# A nanobody against a bacterial response regulator

A tyrosine stands on a helix of the target, a two-component response regulator from Enterobacteriaceae, shown here as what may be a single domain. The site runs from that helix to a nearby strand and the loop at the end of the chain. Nothing here is measured: every structure and every effect on binding is a computed prediction.

The target sequence is: MSRHTLELDGEPIKLTRAEYEMLVAFVTNPGEILSRERLLRMLSARRVENPDLRTVDVLIRRLRHKLSADLLVTQHGEGYFLAADVC

The starting nanobody is: QVQLVETGGGLVQTGGSLRLSCKASGRTFNTVIMGWFRQAPGKERDFVAKIIWNDGSTTYADSVKGRFTISRDNASNMVYLLMNNLKPEDTAVYYCAAMRLDDILSRLSNKFQYWGQGTQVTVSS

Here is the predicted structure of the unmutated complex.
């Protein structure tokens, strides 16, 4: 269900389960470029129903729209990474 | 907005065992990682173990591998650290720590934001 609500700058942002799990994949693998195939495997392991490679691109676009266009960076030919400071 | 309370510390002899518990309360939704750190007097705080909340995967510092086990109970928001074969070098204040997705994204920083007050573990020879 939609229990995955973030609060950013005092504003609630509602995420689907698929969007939430994709963000979790990035924050639990800091500094890594995650390929579309690896993201798909991680979503499958986290019980997101029937994802495919097109689903990855759609989710990235939705997250950029909901959060920030610059949050998830495309590394052309390799995948995506989270633009955040890591330890 | 997340409160972490550690229990289970105490005095134990070399070779003994202790189990630490950490109760998370407050705004615990969107917790992604919980972990244990320790700090001996006059030293920096050191990583001990962490658990990724959604899949249960674990990571340990080399100095505790094979002796310590981190585990979780999602329903009660509890994290545990089972410490076996304790050594005097394990003497420290042990801290529970947590990361929430909201805080990682708002700060653009992948660091633990919430810390408990600590529980003392003393291992005598």
């Amino acid at each position: 269900m939609s229990r995955h609500t973030l609060e950013l700058d005092g504003e609630p942002i509602k995420l689907t389960r698929a969007e939430y799990e994709m963000l979790v994949a990035f924050v639990t693998n800091p500094g890594e470029i995650l390929s579309r195939e690896r993201l798909l495997r991680m979503l499958s392991a986290r019980r997101v129903e029937n994802p495919d490679l097109r689903t990855v691109d759609v989710l990235i676009r939705r997250l950029r729209h909901k959060l920030s266009a610059d949050l998830l960076v495309t590394q052309h030919g390799e995948g995506y990474f989270l633009a955040a400071d890591v330890c | 907005q997340v409160q972490l309370v550690e229990t289970g510390g105490g005095l134990v002899q070399t070779g003994g065992s202790l189990r630490l518990s950490c109760k998370a309360s407050g705004r615990t939704f969107n917790t992604v990682i919980m972990g244990w750190f320790r700090q001996a007097p006059g030293k920096e705080r050191d990583f001990v173990a962490k658990i990724i909340w959604n899949d249960g995967s674990t990571t340990y510092a080399d100095s505790v591998k094979g002796r310590f086990t981190i585990s979780r109970d999602n329903a009660s928001n509890m994290v545990y650290l089972l410490m076996n074969n304790l050594k005097p070098e394990d003497t420290a204040v042990y801290y529970c720590a947590a990361m929430r997705l909201d805080d990682i994204l708002s700060r653009l920083s992948n660091k633990f934001q919430y810390w408990g007050q600590g529980t003392q573990v003393t291992v005598s020879s």

Numbering runs sequentially along each chain and follows no antibody scheme. Each design mutates the template, meaning the best nanobody so far, and is compared with it.

## CDR3 and the target's helix

What happens when CDR3 takes the mutation L101S? Predicted binding is far weaker. The leucine lies against the target's L6, Y20, L23 and V27, whereas the serine design finds no reliable placement. A small, polar side chain probably leaves this hydrophobic patch uncovered.

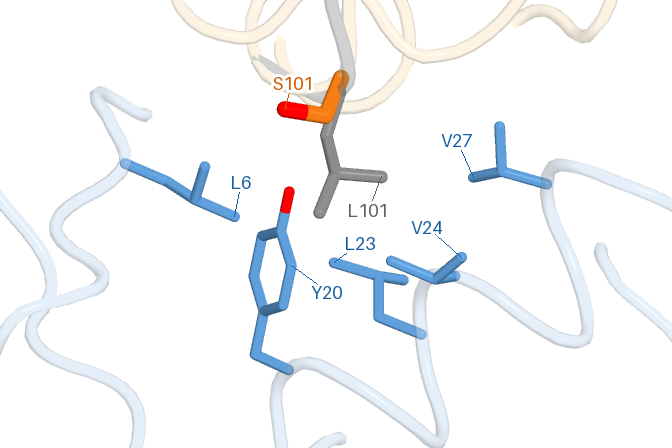
L101S, with the old side chain in gray, the new one in orange and the target's L6, Y20, L23, V24 and V27 in blue. Here and below, any dashes link polar atoms that lie close in one sampled model; the discussion ignores those that don't recur across predictions.

How does L101M fare at the same position? Predicted binding is stronger, and this design becomes the template. Methionine keeps the leucine's partners and also reaches the target's V24. Its flexible, unbranched chain seems to follow the patch more closely while staying hydrophobic.

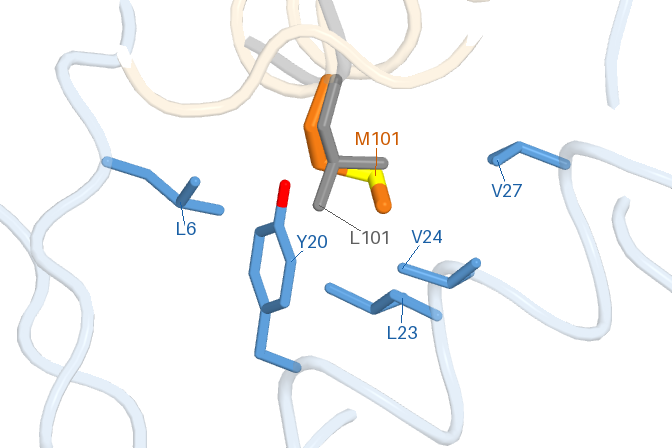
L101M beside the target's L6, Y20, L23, V24 and V27.

Further along CDR3, what does R107V do? It makes predicted binding much weaker. The arginine has no consistent partner on the target. The valine meets the target's V27, but the whole nanobody shifts.

Binder D102 and I104 gain backbone hydrogen bonds with target E7, and I104 reaches target L8. Meanwhile, binder R27 loses its salt bridge to E7, and binder N30 and N54 lose their hydrogen bonds to the target's T5 backbone and E21, respectively. The new contacts apparently cannot repay those losses.

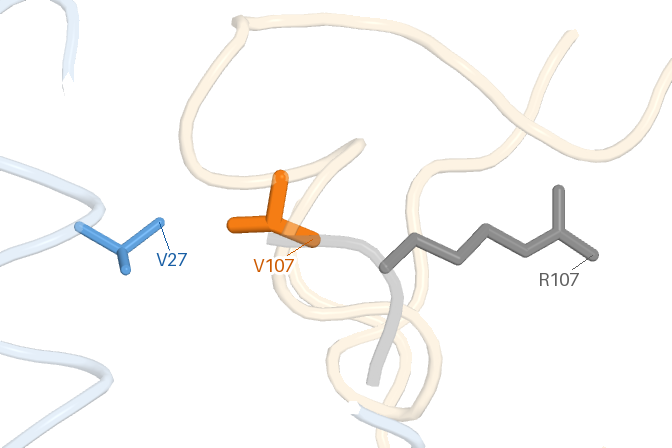
R107V near the target's V27, with the old binder overlaid on the new pose.

## CDR1, CDR2 and the flank of CDR3

What follows from V32R in CDR1? Predicted binding is far weaker. The valine rests against the target's V27, and with arginine the pose becomes uncertain. A long, charged side chain is probably hard to fit against this nonpolar part of the helix.

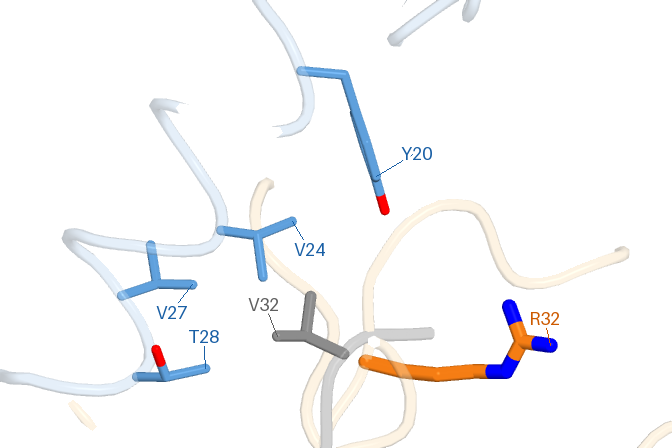
V32R overlaid on the earlier pose, with the target's Y20, V24, V27 and T28.

Back in CDR3, what comes of S109V? The result is stronger predicted binding, so the template now carries M101 and V109. Serine only grazes the target's D85, and valine brushes both A84 and D85. Elsewhere, binder N30 settles against target L6 and binder N110 against target V27. With so little direct contact, the gain may come from the branched valine steadying the loop.

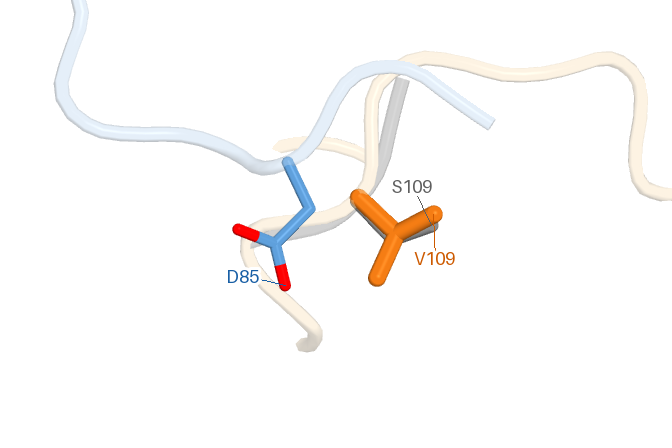
S109V next to the target's D85.

How does the template respond to I104W? Its predicted binding becomes much weaker. Isoleucine sits against the target's V27, while the tryptophan design cannot be placed with confidence. Both residues are hydrophobic, so the bulk of the indole ring is the likely obstacle.

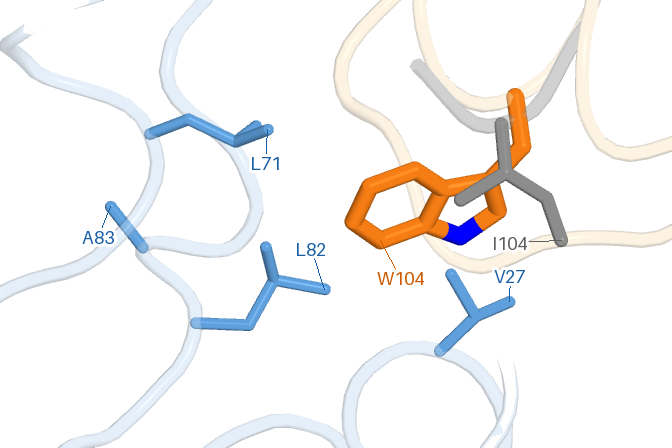
I104W among the target's V27, L71, L82 and A83.

What about V109L? Predicted binding is again far weaker, and V109 stays. The valine's light touch on the target's A84 and D85 gives way to an unsettled complex. Leucine is longer and branches farther from the backbone, which may crowd this spot or change the loop's shape.

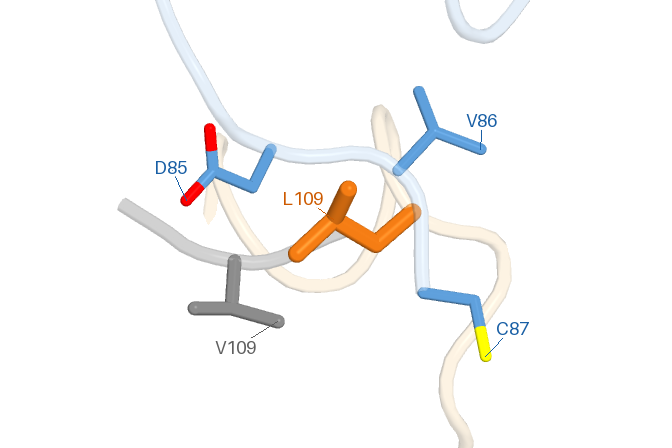
V109L overlaid on the earlier pose, with the target's D85, V86 and C87.

Returning to CDR1, what is the effect of V32T? Much weaker binding is predicted. In this template the valine touches the target's V24 and V27, but threonine yields no dependable pose. It has nearly the same shape, with a hydroxyl replacing a methyl. Together with V32R, this suggests that the position needs a nonpolar side chain.

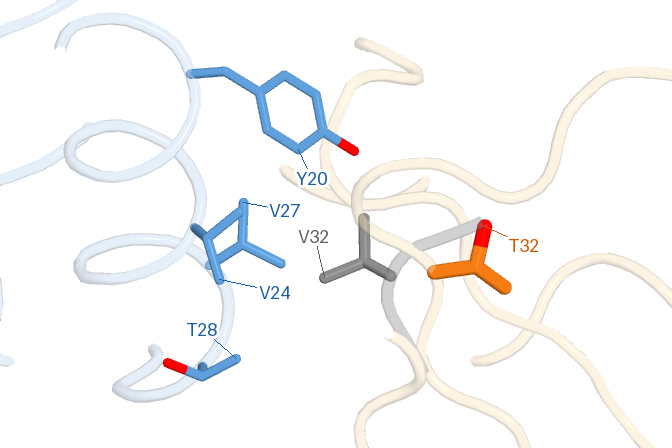
V32T overlaid on the earlier pose, with the target's Y20, V24, V27 and T28.

In CDR2, where does N54Y lead? It leads to far weaker predicted binding. Asparagine forms a hydrogen bond with the target's E21, and the tyrosine design has no clear docking position. Tyrosine can also donate a hydrogen bond, but its ring probably holds the donor too far out.

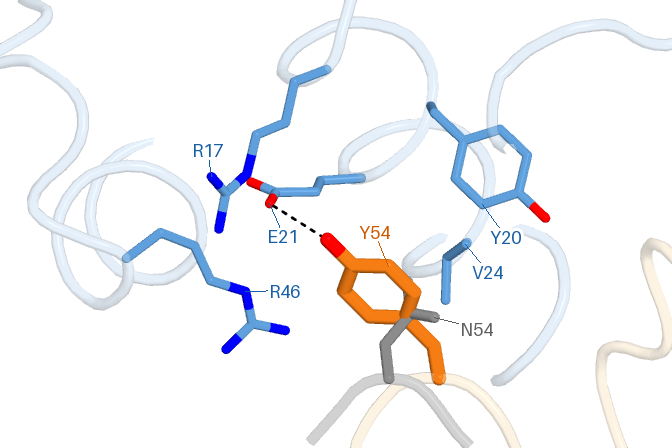
N54Y with the target's R17, Y20, E21, V24 and R46.

## The target's terminal loop and edge strand

How does V109M turn out in CDR3? Predicted binding is much weaker. Valine skims the target's A84 and D85, whereas methionine leaves the pose in doubt. Of the residues tried here, the compact, branched valine seems to fit best: serine may support the loop less well, and leucine and methionine may be too long.

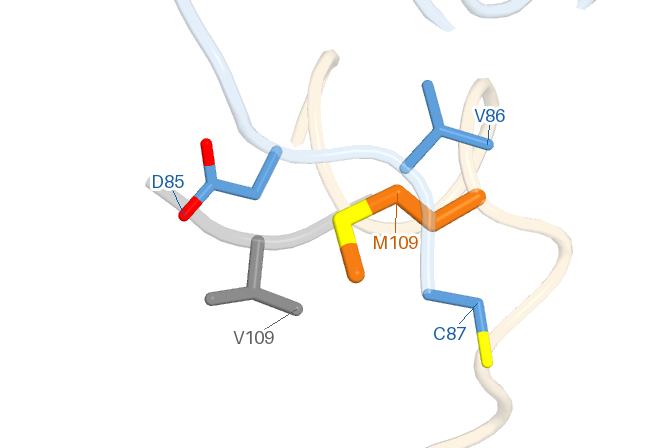
V109M overlaid on the earlier pose, with the target's D85, V86 and C87.

One residue along, what does N110F change? Predicted binding is about the same, and the template keeps N110. Asparagine touches the target's V27 and hydrogen-bonds to its backbone. Phenylalanine gives up that bond but spreads over the target's V27, P30, L82, A84 and V86. Both keep a backbone hydrogen bond with target D85.

Binder V109 also gains contact with target C87, while binder N30 loses L6. Gains and losses appear to cancel, so broader contact need not mean a better design.

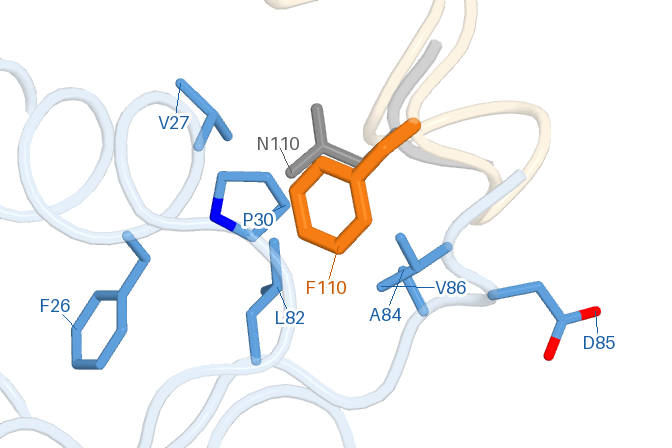
N110F among the target's F26, V27, P30, L82, A84, D85 and V86.

Earlier in CDR3, what results from D102N? The prediction is for far weaker binding. Aspartate lies against the target's L6 and hydrogen-bonds to the backbone of E7, but the asparagine design gives no trustworthy pose. The shapes are alike, so the carboxylate's charge or its strength as a hydrogen-bond acceptor probably matters.

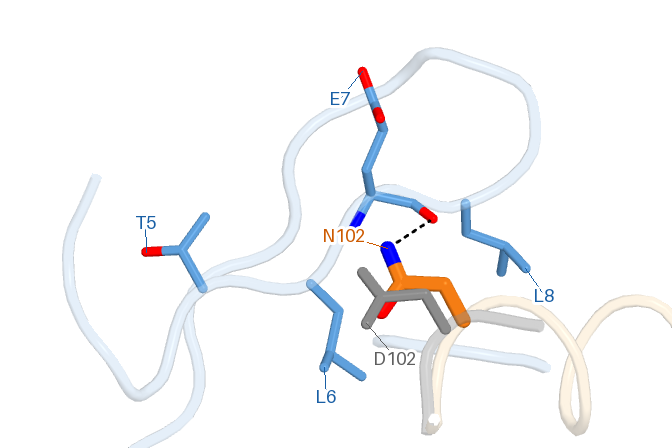
D102N beside the target's T5, L6, E7 and L8.

And R27Y, in the binder's CDR1? Predicted binding is much weaker here too. Arginine forms a salt bridge with the target's E7, and with tyrosine the nanobody's placement becomes unclear. A neutral ring cannot replace that charge pairing, which may help to orient the binder.

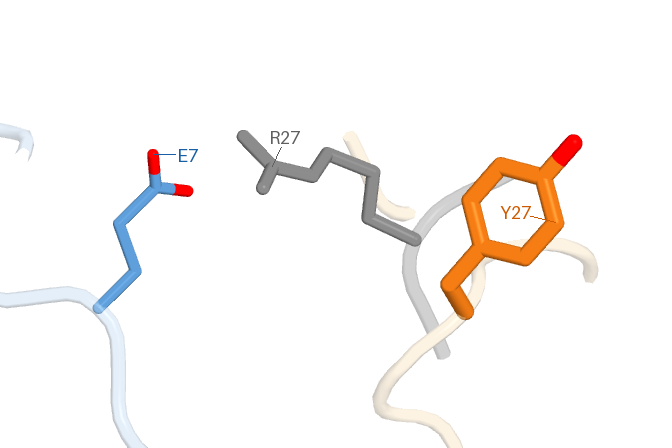
R27Y overlaid on the earlier pose, with the target's E7.

What does N110V bring to CDR3? It brings stronger predicted binding, and V110 joins M101 and V109 in the template. The asparagine's hydrogen bond and packing with target V27 disappear. Valine instead leans on the target's P30, keeps the backbone hydrogen bond with D85 and adds one with C87, which binder V109 now touches too.

Valine favors an extended backbone, which may help CDR3 pair with the target's tail. Phenylalanine is also hydrophobic but does not gain the C87 hydrogen bond.

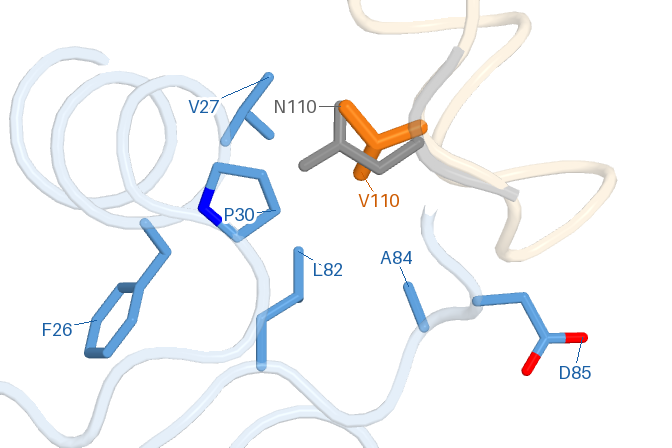
N110V among the target's F26, V27, P30, L82, A84 and D85.

## Around the hydrophobic patch

How does L105I in CDR3 compare? Predicted binding is essentially unchanged, so L105 stays. Leucine contacts the target's L8 and L71, and isoleucine adds L23 and L67. Binder N54 also gains a hydrogen bond to target R46. The contacts do not explain why these additions bring no benefit.

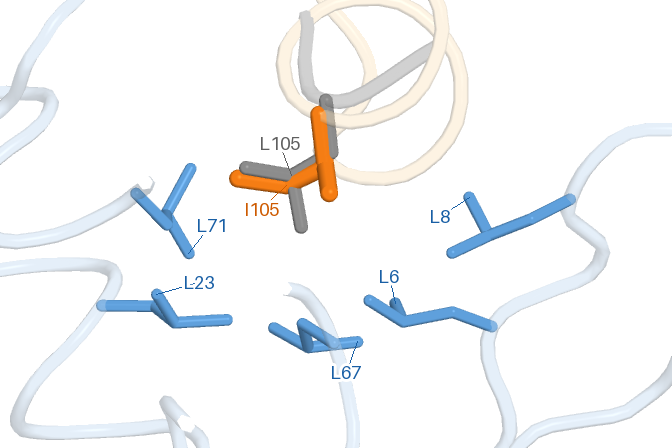
L105I among the target's L6, L8, L23, L67 and L71.

What is the outcome of T31R in CDR1? Predicted binding is far weaker. Threonine makes only glancing contact with the target's Y20, yet the arginine design has no convincing pose. So slight a contact explains little, though the long, charged side chain may crowd the helix or disturb CDR1.

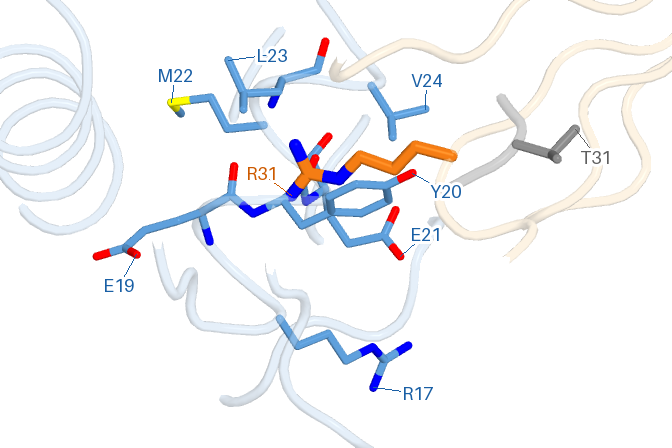
T31R overlaid on the earlier pose, with target residues including R17, Y20, E21 and V24.

## The whole interface

The best design combines L101M, S109V and N110V. Its predicted binding is far stronger than that of the starting nanobody, and its interface is modelled with confidence.

Its sequence is: QVQLVETGGGLVQTGGSLRLSCKASGRTFNTVIMGWFRQAPGKERDFVAKIIWNDGSTTYADSVKGRFTISRDNASNMVYLLMNNLKPEDTAVYYCAAMRMDDILSRLVVKFQYWGQGTQVTVSS

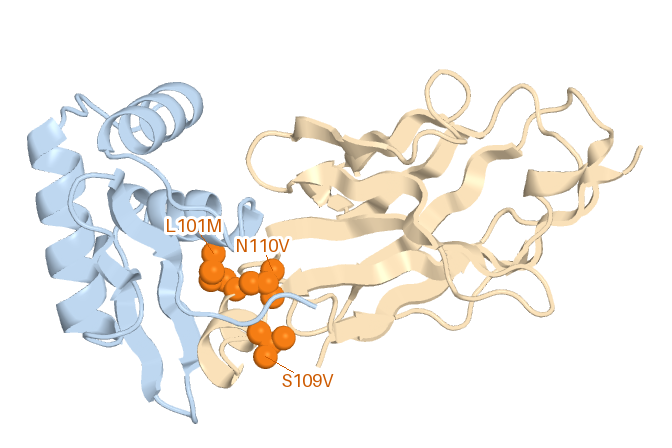
The final complex, with the target in pale blue, the binder in pale orange and the mutated side chains as orange spheres.

The predictions favor a hydrophobic center made of well-fitting side chains. Binder M101 covers the target's L6, Y20, L23, V24 and V27, supported by valine at 32, isoleucine at 104 and leucine or isoleucine at 105. Valines at binder positions 109 and 110 suit the stretch where CDR3 pairs its backbone with the target's D85 and C87.

Around that center, the models favor keeping specific polar partners: binder R27 for the target's E7 side chain, D102 for the E7 backbone and N54 for E21. They also favor keeping binder T31 and R107, although these make little direct contact. The changes to avoid, by these predictions, are polar side chains at binder positions 32 and 101, large aromatic rings at 54 and 104, longer side chains at 31 and 109, and loss of the charge at 27, 102 or 107.